Student: Which surface of the target does this antibody Fv cover? Here are the starting sequences.

Target, a hemerythrin family protein from Desulfuromonadia: MALISWSDSLSVKVKQFDDQHKKLVDMVNQLFDAMKAGKGNQVMGDILKSLIQYTQTHFAAEERIMKQYGYPDFEAHKKEHNALVMQVLDLQKQFQEGKAVLTQNVMTFLRDWLSKHIQGDDKKYGVYLNGKGVS

Binder: VH: EVQLVESGGVLVKPGGSLKLSCAASGFTFSNYQMSWVRQTPEKRLEWVATISASGSQTYYTDDVKGRFTVSRDNARNNLFLQMSHLRSEDTGIYYCSREIGISAIDFWGRGTTLTVSS VL: DIQMTQSPTSLSVSVGETVTITCRISENTIGLLAWYQQKEGKSPQLLVYAAGRLADGVPSRFSGSGSGTQYSLKINSLQSEDFGNYYCQHSYGFQLTFGGGTKVEIK

In silico complex, binder last:
């Protein structure tokens, strides 16, 4: 059973970013599956690292297009991206140091972190970009 | 106390091969992504290679692809760099490096010096 | 490929002066940028990571700032032990890129 099931409620109506969001959902689900299967710390650490690195790439792509089209809430959205990245970096550092274990609460945090950002903040830029002819 | 101790750097002729080693201690080696970074005689720092914590993913700077192979032995806490077809521009101090987060190196070894010269 | 421009290439300064070193990257990314100090004959040491977080044990006279394409390292009231080489480093995707370095030396 997947931690996050993709549905049209997660679509931002911009194909590039729907595809990238599906990739992020897949990575969170991979981490959840590794936790449930009792995989070793190094395997889970690698999946978490890949998730964070892809998040960096994804957020940069969103910020680039928001800046390109003059999205009015760009600065607020960028601030949210920075906060989210810092939260997962803190988790990764604790995991590397042996001070954190992947638990249901951590996975719930990651699920909520991703789905709420997409459904809230990212949908707003989707509406704006659709108004500029981007889909 | 975190320690990274490199070895194996020597004088090698162009076209030669060499394997560098790094012994790690004082931390859970298998939890960390590790890198090799070299410093040229001109004091420039150049990333060479990175290997994921499990060893399943490796990444290389373009000019060493096909010539260098990074590997690790998590049971023995060792990082390795196998080098072949060495060139004079590979000359430098090679640092074993521990990565934190997605971008930073929080511990550097003392370095081992490779000289590629006729 | 991410291009990095670190400036200046060298500085002559006196103890007590404030120093600013700049690093520019060619793409606007969620760039997590680090700063390193290397003293003569020693390995580099981490000063700042994630653009503005001080590494453990680094004096508060060091600070990092910046986002997007431009980042700075500031040394307030430079001390005699602060002379050496400074490097910025950016990570994007799976690649690490270093700046060309800044030599900070006594006037």

Tutor: A mostly helical face mixing charged, polar and hydrophobic side chains. Every structure and outcome here is computed, with no experimental check. Numbering runs sequentially along each chain.

Student: Heavy-chain N31 rests against target Q96 and hydrogen-bonds to its backbone. What would you anticipate from N31D?

Tutor: A large predicted decline, with no reliable binding pose. Aspartate cannot donate a hydrogen bond as asparagine does, which may be why.

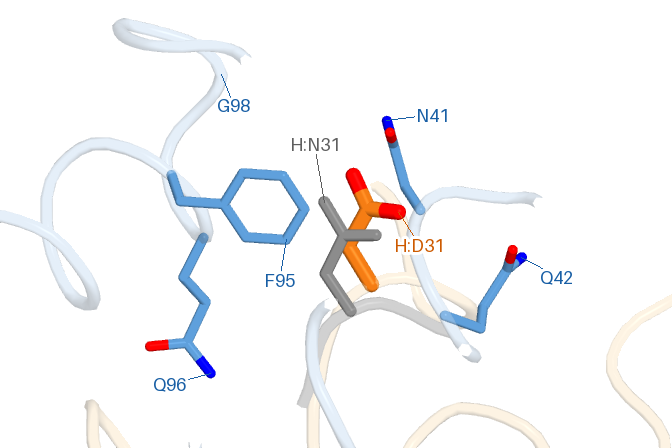
Heavy-chain N31D near target F95 and Q96, with the old side chain gray, the new orange and target residues blue. Throughout, dashed lines are the polar contacts of just the one model drawn; a bond that most other predictions lack is treated as absent in the text.

Student: Heavy-chain S54 hydrogen-bonds to target D46, heavy-chain G101's backbone to target K49, and light-chain R53 pairs with target D90. Does combining S54H, G101Q and R53N reduce affinity?

Tutor: Yes, predicted affinity falls sharply, and the placement becomes uncertain. Three polar links are at risk together, so no single swap can be blamed.

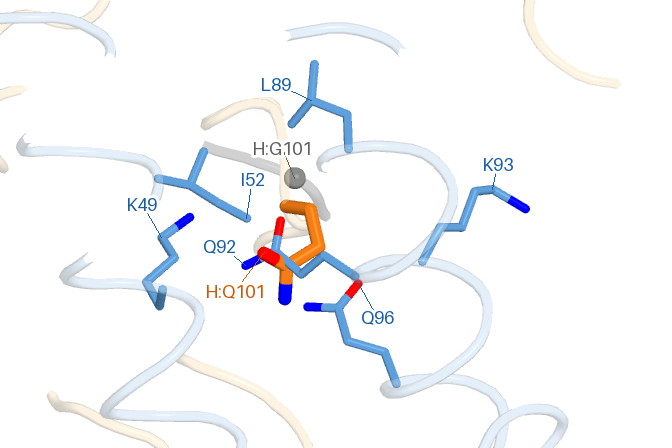
Heavy-chain G101Q overlaid on the parent pose, near target K49 and Q92.

Student: Heavy-chain I102 touches target K49, I52, Q53 and Q56, heavy-chain S103 has no steady partner, and light-chain A50 meets target M86. Is binding worse or better with I102H, S103Y and A50W?

Tutor: Much worse, the prediction says, and no dependable pose emerges. The larger rings may crowd the interface.

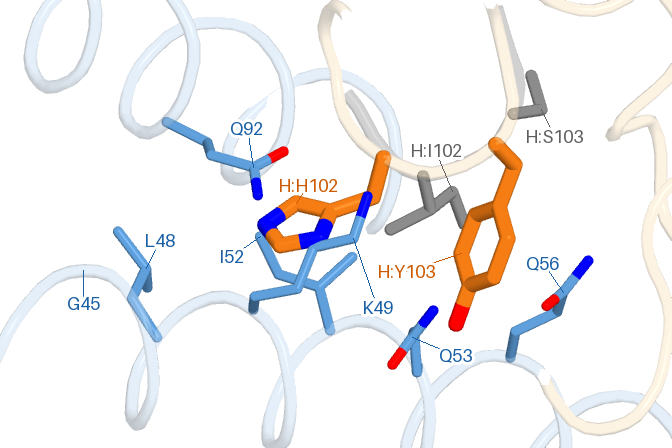
Heavy-chain I102H and S103Y overlaid on the parent pose, near target K49, I52 and Q53.

Student: Heavy-chain S52 hydrogen-bonds to target D46, heavy-chain E99 forms a salt bridge with target K49, and light-chain I30 touches target Q56, F59 and V85. Rate S52N, E99D and I30V together: helps, hurts or neutral?

Tutor: Hurts badly in the prediction, leaving the pose unresolved. The shorter aspartate and valine might fall short of their partners, though neither is tested alone.

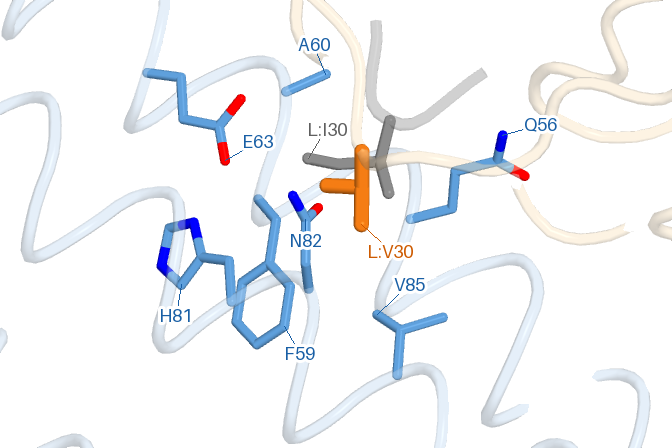
Light-chain I30V near target Q56, F59 and V85.

Student: Light-chain G31 has no stable contact. What would you expect from G31N?

Tutor: Essentially no predicted change, so the parent sequence stays. Asparagine grazes target K78 and N82. Target K49 gains a bond to heavy-chain Q33 but loses those to heavy-chain E99 and G101, so the changes may cancel.

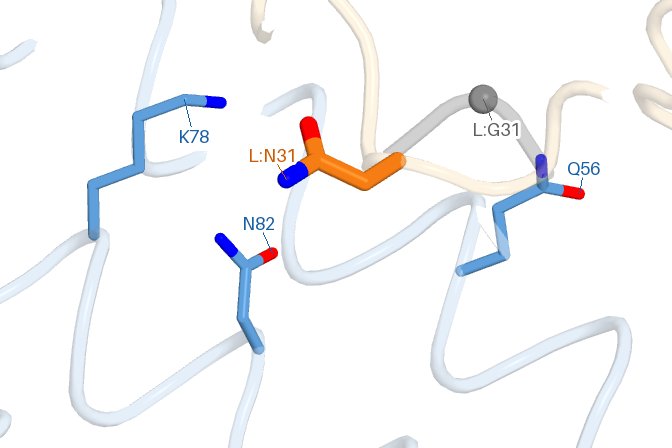
Light-chain G31N near target K78 and N82.

Student: Light-chain L32 brushes target Q56, V85 and L89. Does L32E reduce affinity?

Tutor: Yes, modelled affinity drops steeply, without a trustworthy pose. Burying a charge beside valine and leucine is probably costly.

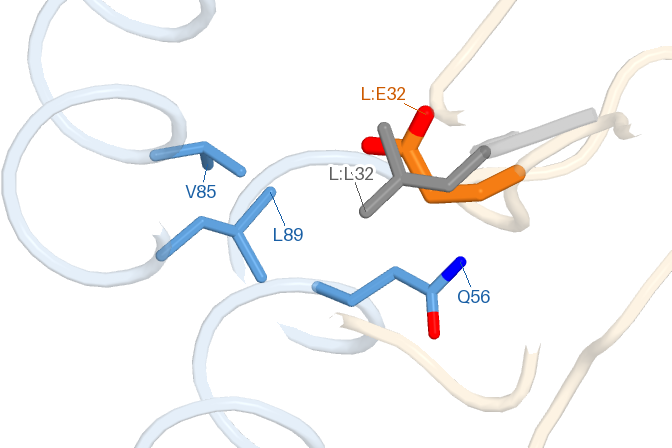
Light-chain L32E overlaid on the parent pose, near target Q56, V85 and L89.

Student: Back to heavy-chain N31 and its bond to target Q96's backbone. Is N31Q worse or better?

Tutor: Far worse, as computed, with no settled pose. Glutamine keeps the amide but adds a carbon, suggesting that length matters here too.

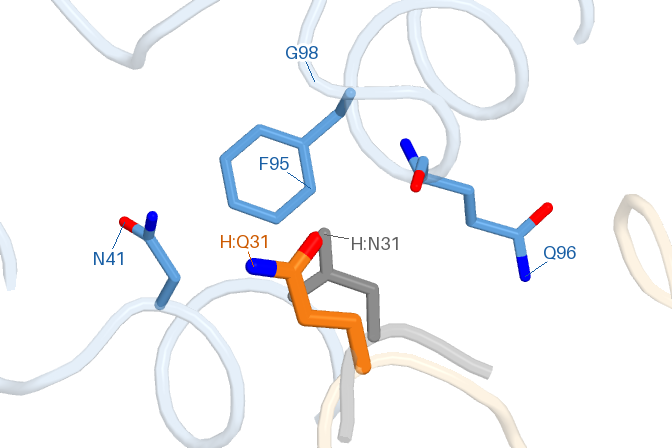
Heavy-chain N31Q near target F95, Q96 and G98.

Student: Rate heavy-chain S52Y, which replaces a serine bonded to target D46.

Tutor: It helps predicted binding, and this variant becomes the parent sequence. Tyrosine lies against target D46 and K49 and hydrogen-bonds to target S50 and Q53. Heavy-chain Q33 gains bonds to target D46 and Q96, though heavy-chain G101 loses its bond to target K49. The ring plausibly fills space that serine leaves empty while still offering a hydroxyl.

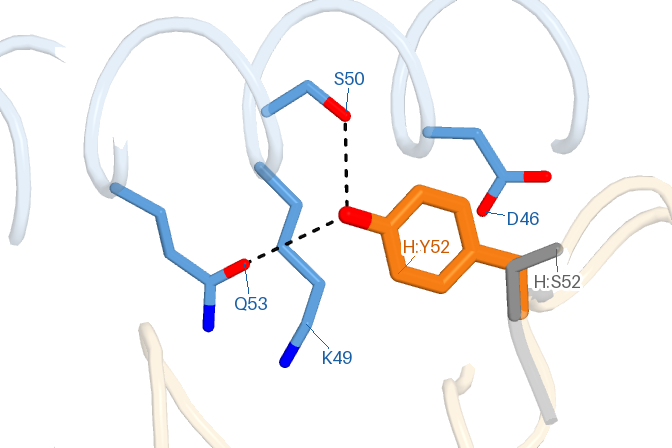
Heavy-chain S52Y near target D46, K49, S50 and Q53.

Student: Light-chain L32 now rests on target Q56 and V85. What do you anticipate from L32F?

Tutor: A predicted decline. Phenylalanine keeps both contacts and adds target L89, while heavy-chain Q33 loses its bond to target D46. The local contacts don't explain the drop.

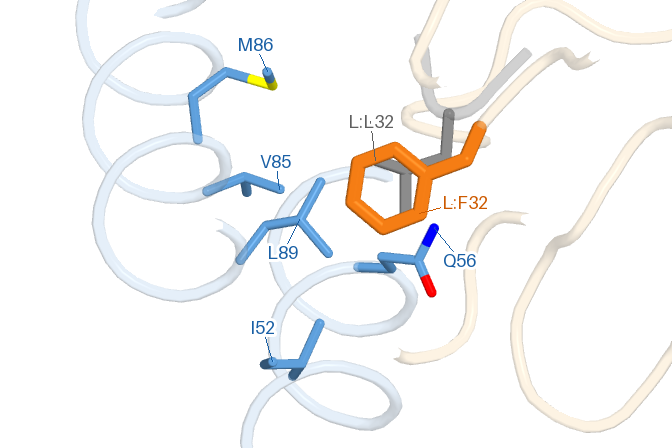
Light-chain L32F near target Q56, V85 and L89.

Student: Heavy-chain Y52 contacts target D46, K49, S50 and Q53, heavy-chain S54 meets target Q42 and D46, and heavy-chain G55 has no steady partner. Do Y52R, S54G and G55S together reduce affinity?

Tutor: Yes, expected affinity falls greatly, and the pose is uncertain. Losing both the ring and serine's hydroxyl may outweigh any attraction between arginine and target D46.

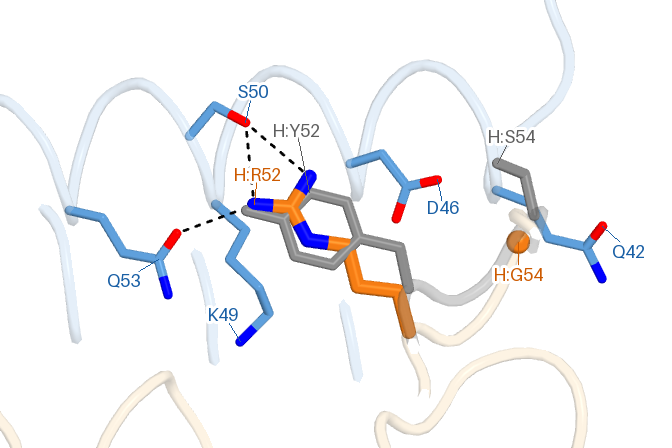
Heavy-chain Y52R and S54G near target Q42, D46 and K49.

Student: Heavy-chain Q33 bonds to target D46 and Q96 and leans on target K49. Worse or better with Q33W?

Tutor: Much worse by prediction, with no convincing placement. Tryptophan is probably too bulky for this polar junction.

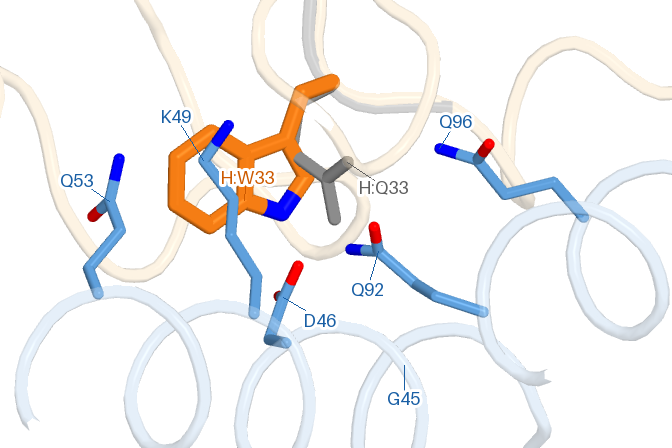
Heavy-chain Q33W overlaid on the parent pose, near target D46, K49 and Q96.

Student: Heavy-chain A53 contacts target Q42 and D46, heavy-chain I100 touches target K93, and light-chain S91's backbone bonds to target Q56. Rate A53Q, I100L and S91N together.

Tutor: The set helps predicted binding, and all three enter the parent sequence. Those contacts persist, while the new glutamine bonds to target G45's backbone and the asparagine to target Q53. Longer polar side chains may supply useful reach, although bonds from heavy-chain Q33 to target D46 and heavy-chain Y52 to target S50 disappear. The credit cannot be divided.

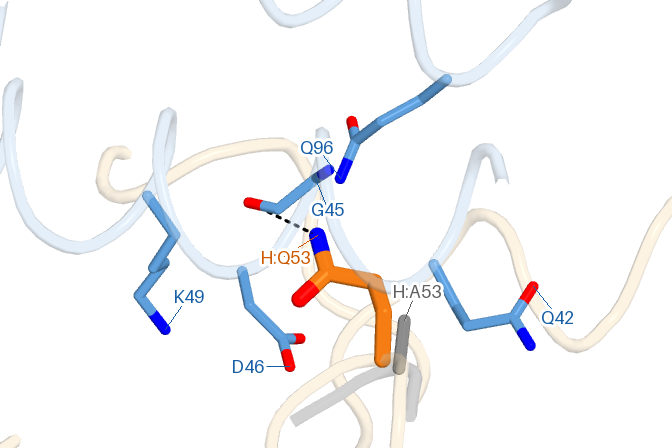
Heavy-chain A53Q near target Q42, G45 and D46.

Student: Heavy-chain Y52 covers target D46 and K49, light-chain L32 meets target Q56, and light-chain F94 meets target Q53. What would you expect from Y52L, L32I and F94L?

Tutor: A large computed decline. Both new leucines keep those partners, but isoleucine shifts to target L89, and the recently gained bonds to target G45 and Q53 vanish. The original shapes may help position neighbouring loops.

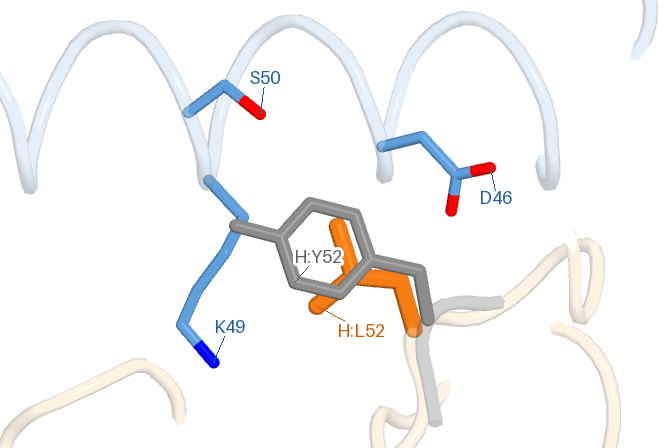
Heavy-chain Y52L near target D46, K49 and S50.

Student: Does light-chain L32N, replacing the leucine against target Q56, reduce affinity?

Tutor: Yes, predicted affinity decreases. Asparagine only skims that glutamine, light-chain N91 loses its bond to it, and light-chain I30 leaves target V85. With glutamate and phenylalanine also faring worse, this position seems to need both leucine's size and its nonpolar character.

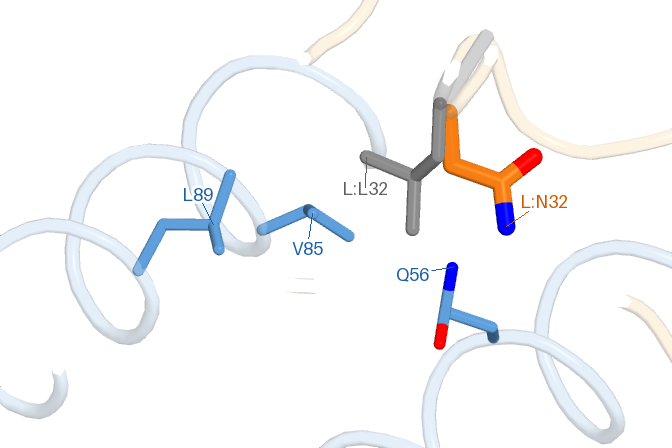
Light-chain L32N near target Q56, V85 and L89.

Student: Heavy-chain Q33 contacts target K49 and Q96, heavy-chain I102 contacts target K49, I52, Q53, L89 and Q92, and light-chain G31 still lacks a partner. Worse or better with Q33E, I102V and G31L?

Tutor: Better, the prediction says, and all three are kept. Glutamate retains both contacts, though it sits near the likewise negative target D46. Valine keeps target K49, I52 and the backbone bond to Q92, while leucine reaches target N82 and M86. That added packing could help, as could a negative charge near target K49, but no variant isolates either.

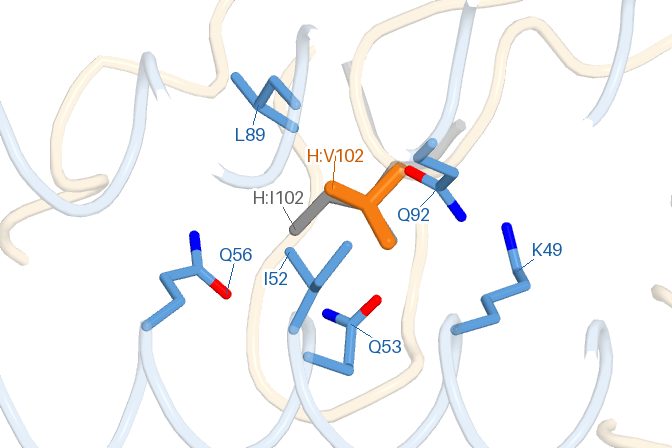
Heavy-chain I102V near target K49, I52 and Q92.

Student: Which design is best overall?

Tutor: That last variant, predicted to bind far better than the start, with a confidently modelled interface. It carries heavy-chain Q33E, S52Y, A53Q, I100L and I102V, plus light-chain G31L and S91N.

Its sequence: VH: EVQLVESGGVLVKPGGSLKLSCAASGFTFSNYEMSWVRQTPEKRLEWVATIYQSGSQTYYTDDVKGRFTVSRDNARNNLFLQMSHLRSEDTGIYYCSRELGVSAIDFWGRGTTLTVSS VL: DIQMTQSPTSLSVSVGETVTITCRISENTILLLAWYQQKEGKSPQLLVYAAGRLADGVPSRFSGSGSGTQYSLKINSLQSEDFGNYYCQHNYGFQLTFGGGTKVEIK

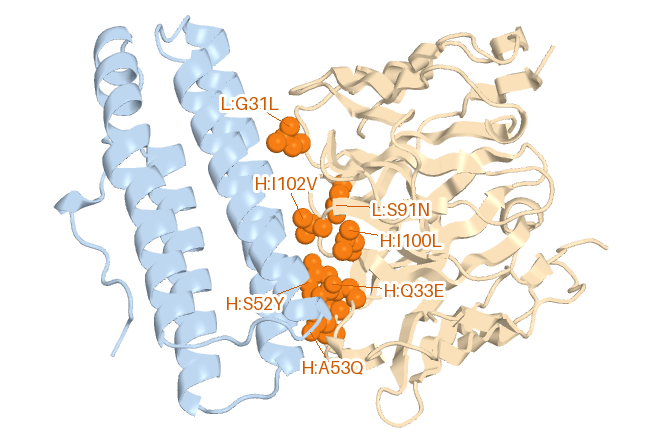
The final complex, with the target pale blue, the binder pale orange and side chains that differ from the start as orange spheres.

Student: What does this target want from a binder?

Tutor: On the heavy chain, the predictions favor well-placed polar groups: N31 at target Q96's backbone, S54 at target D46, and acidic E99 at target K49. They also favor tyrosine at heavy-chain 52, the only improvement traced to a single swap, and accommodate isoleucine or valine at heavy-chain 102 against target I52.

On the light chain, the favored design sets hydrophobic I30, L31 and L32 against the patch around target F59, V85, M86 and L89. Light-chain N91 hydrogen-bonds to target Q53 and Q56, while light-chain E27 and R53 pair with target R64 and D90.

The predictions argue against aspartate or glutamine at heavy-chain 31, tryptophan at heavy-chain 33, and acidic, polar or aromatic replacements for light-chain L32.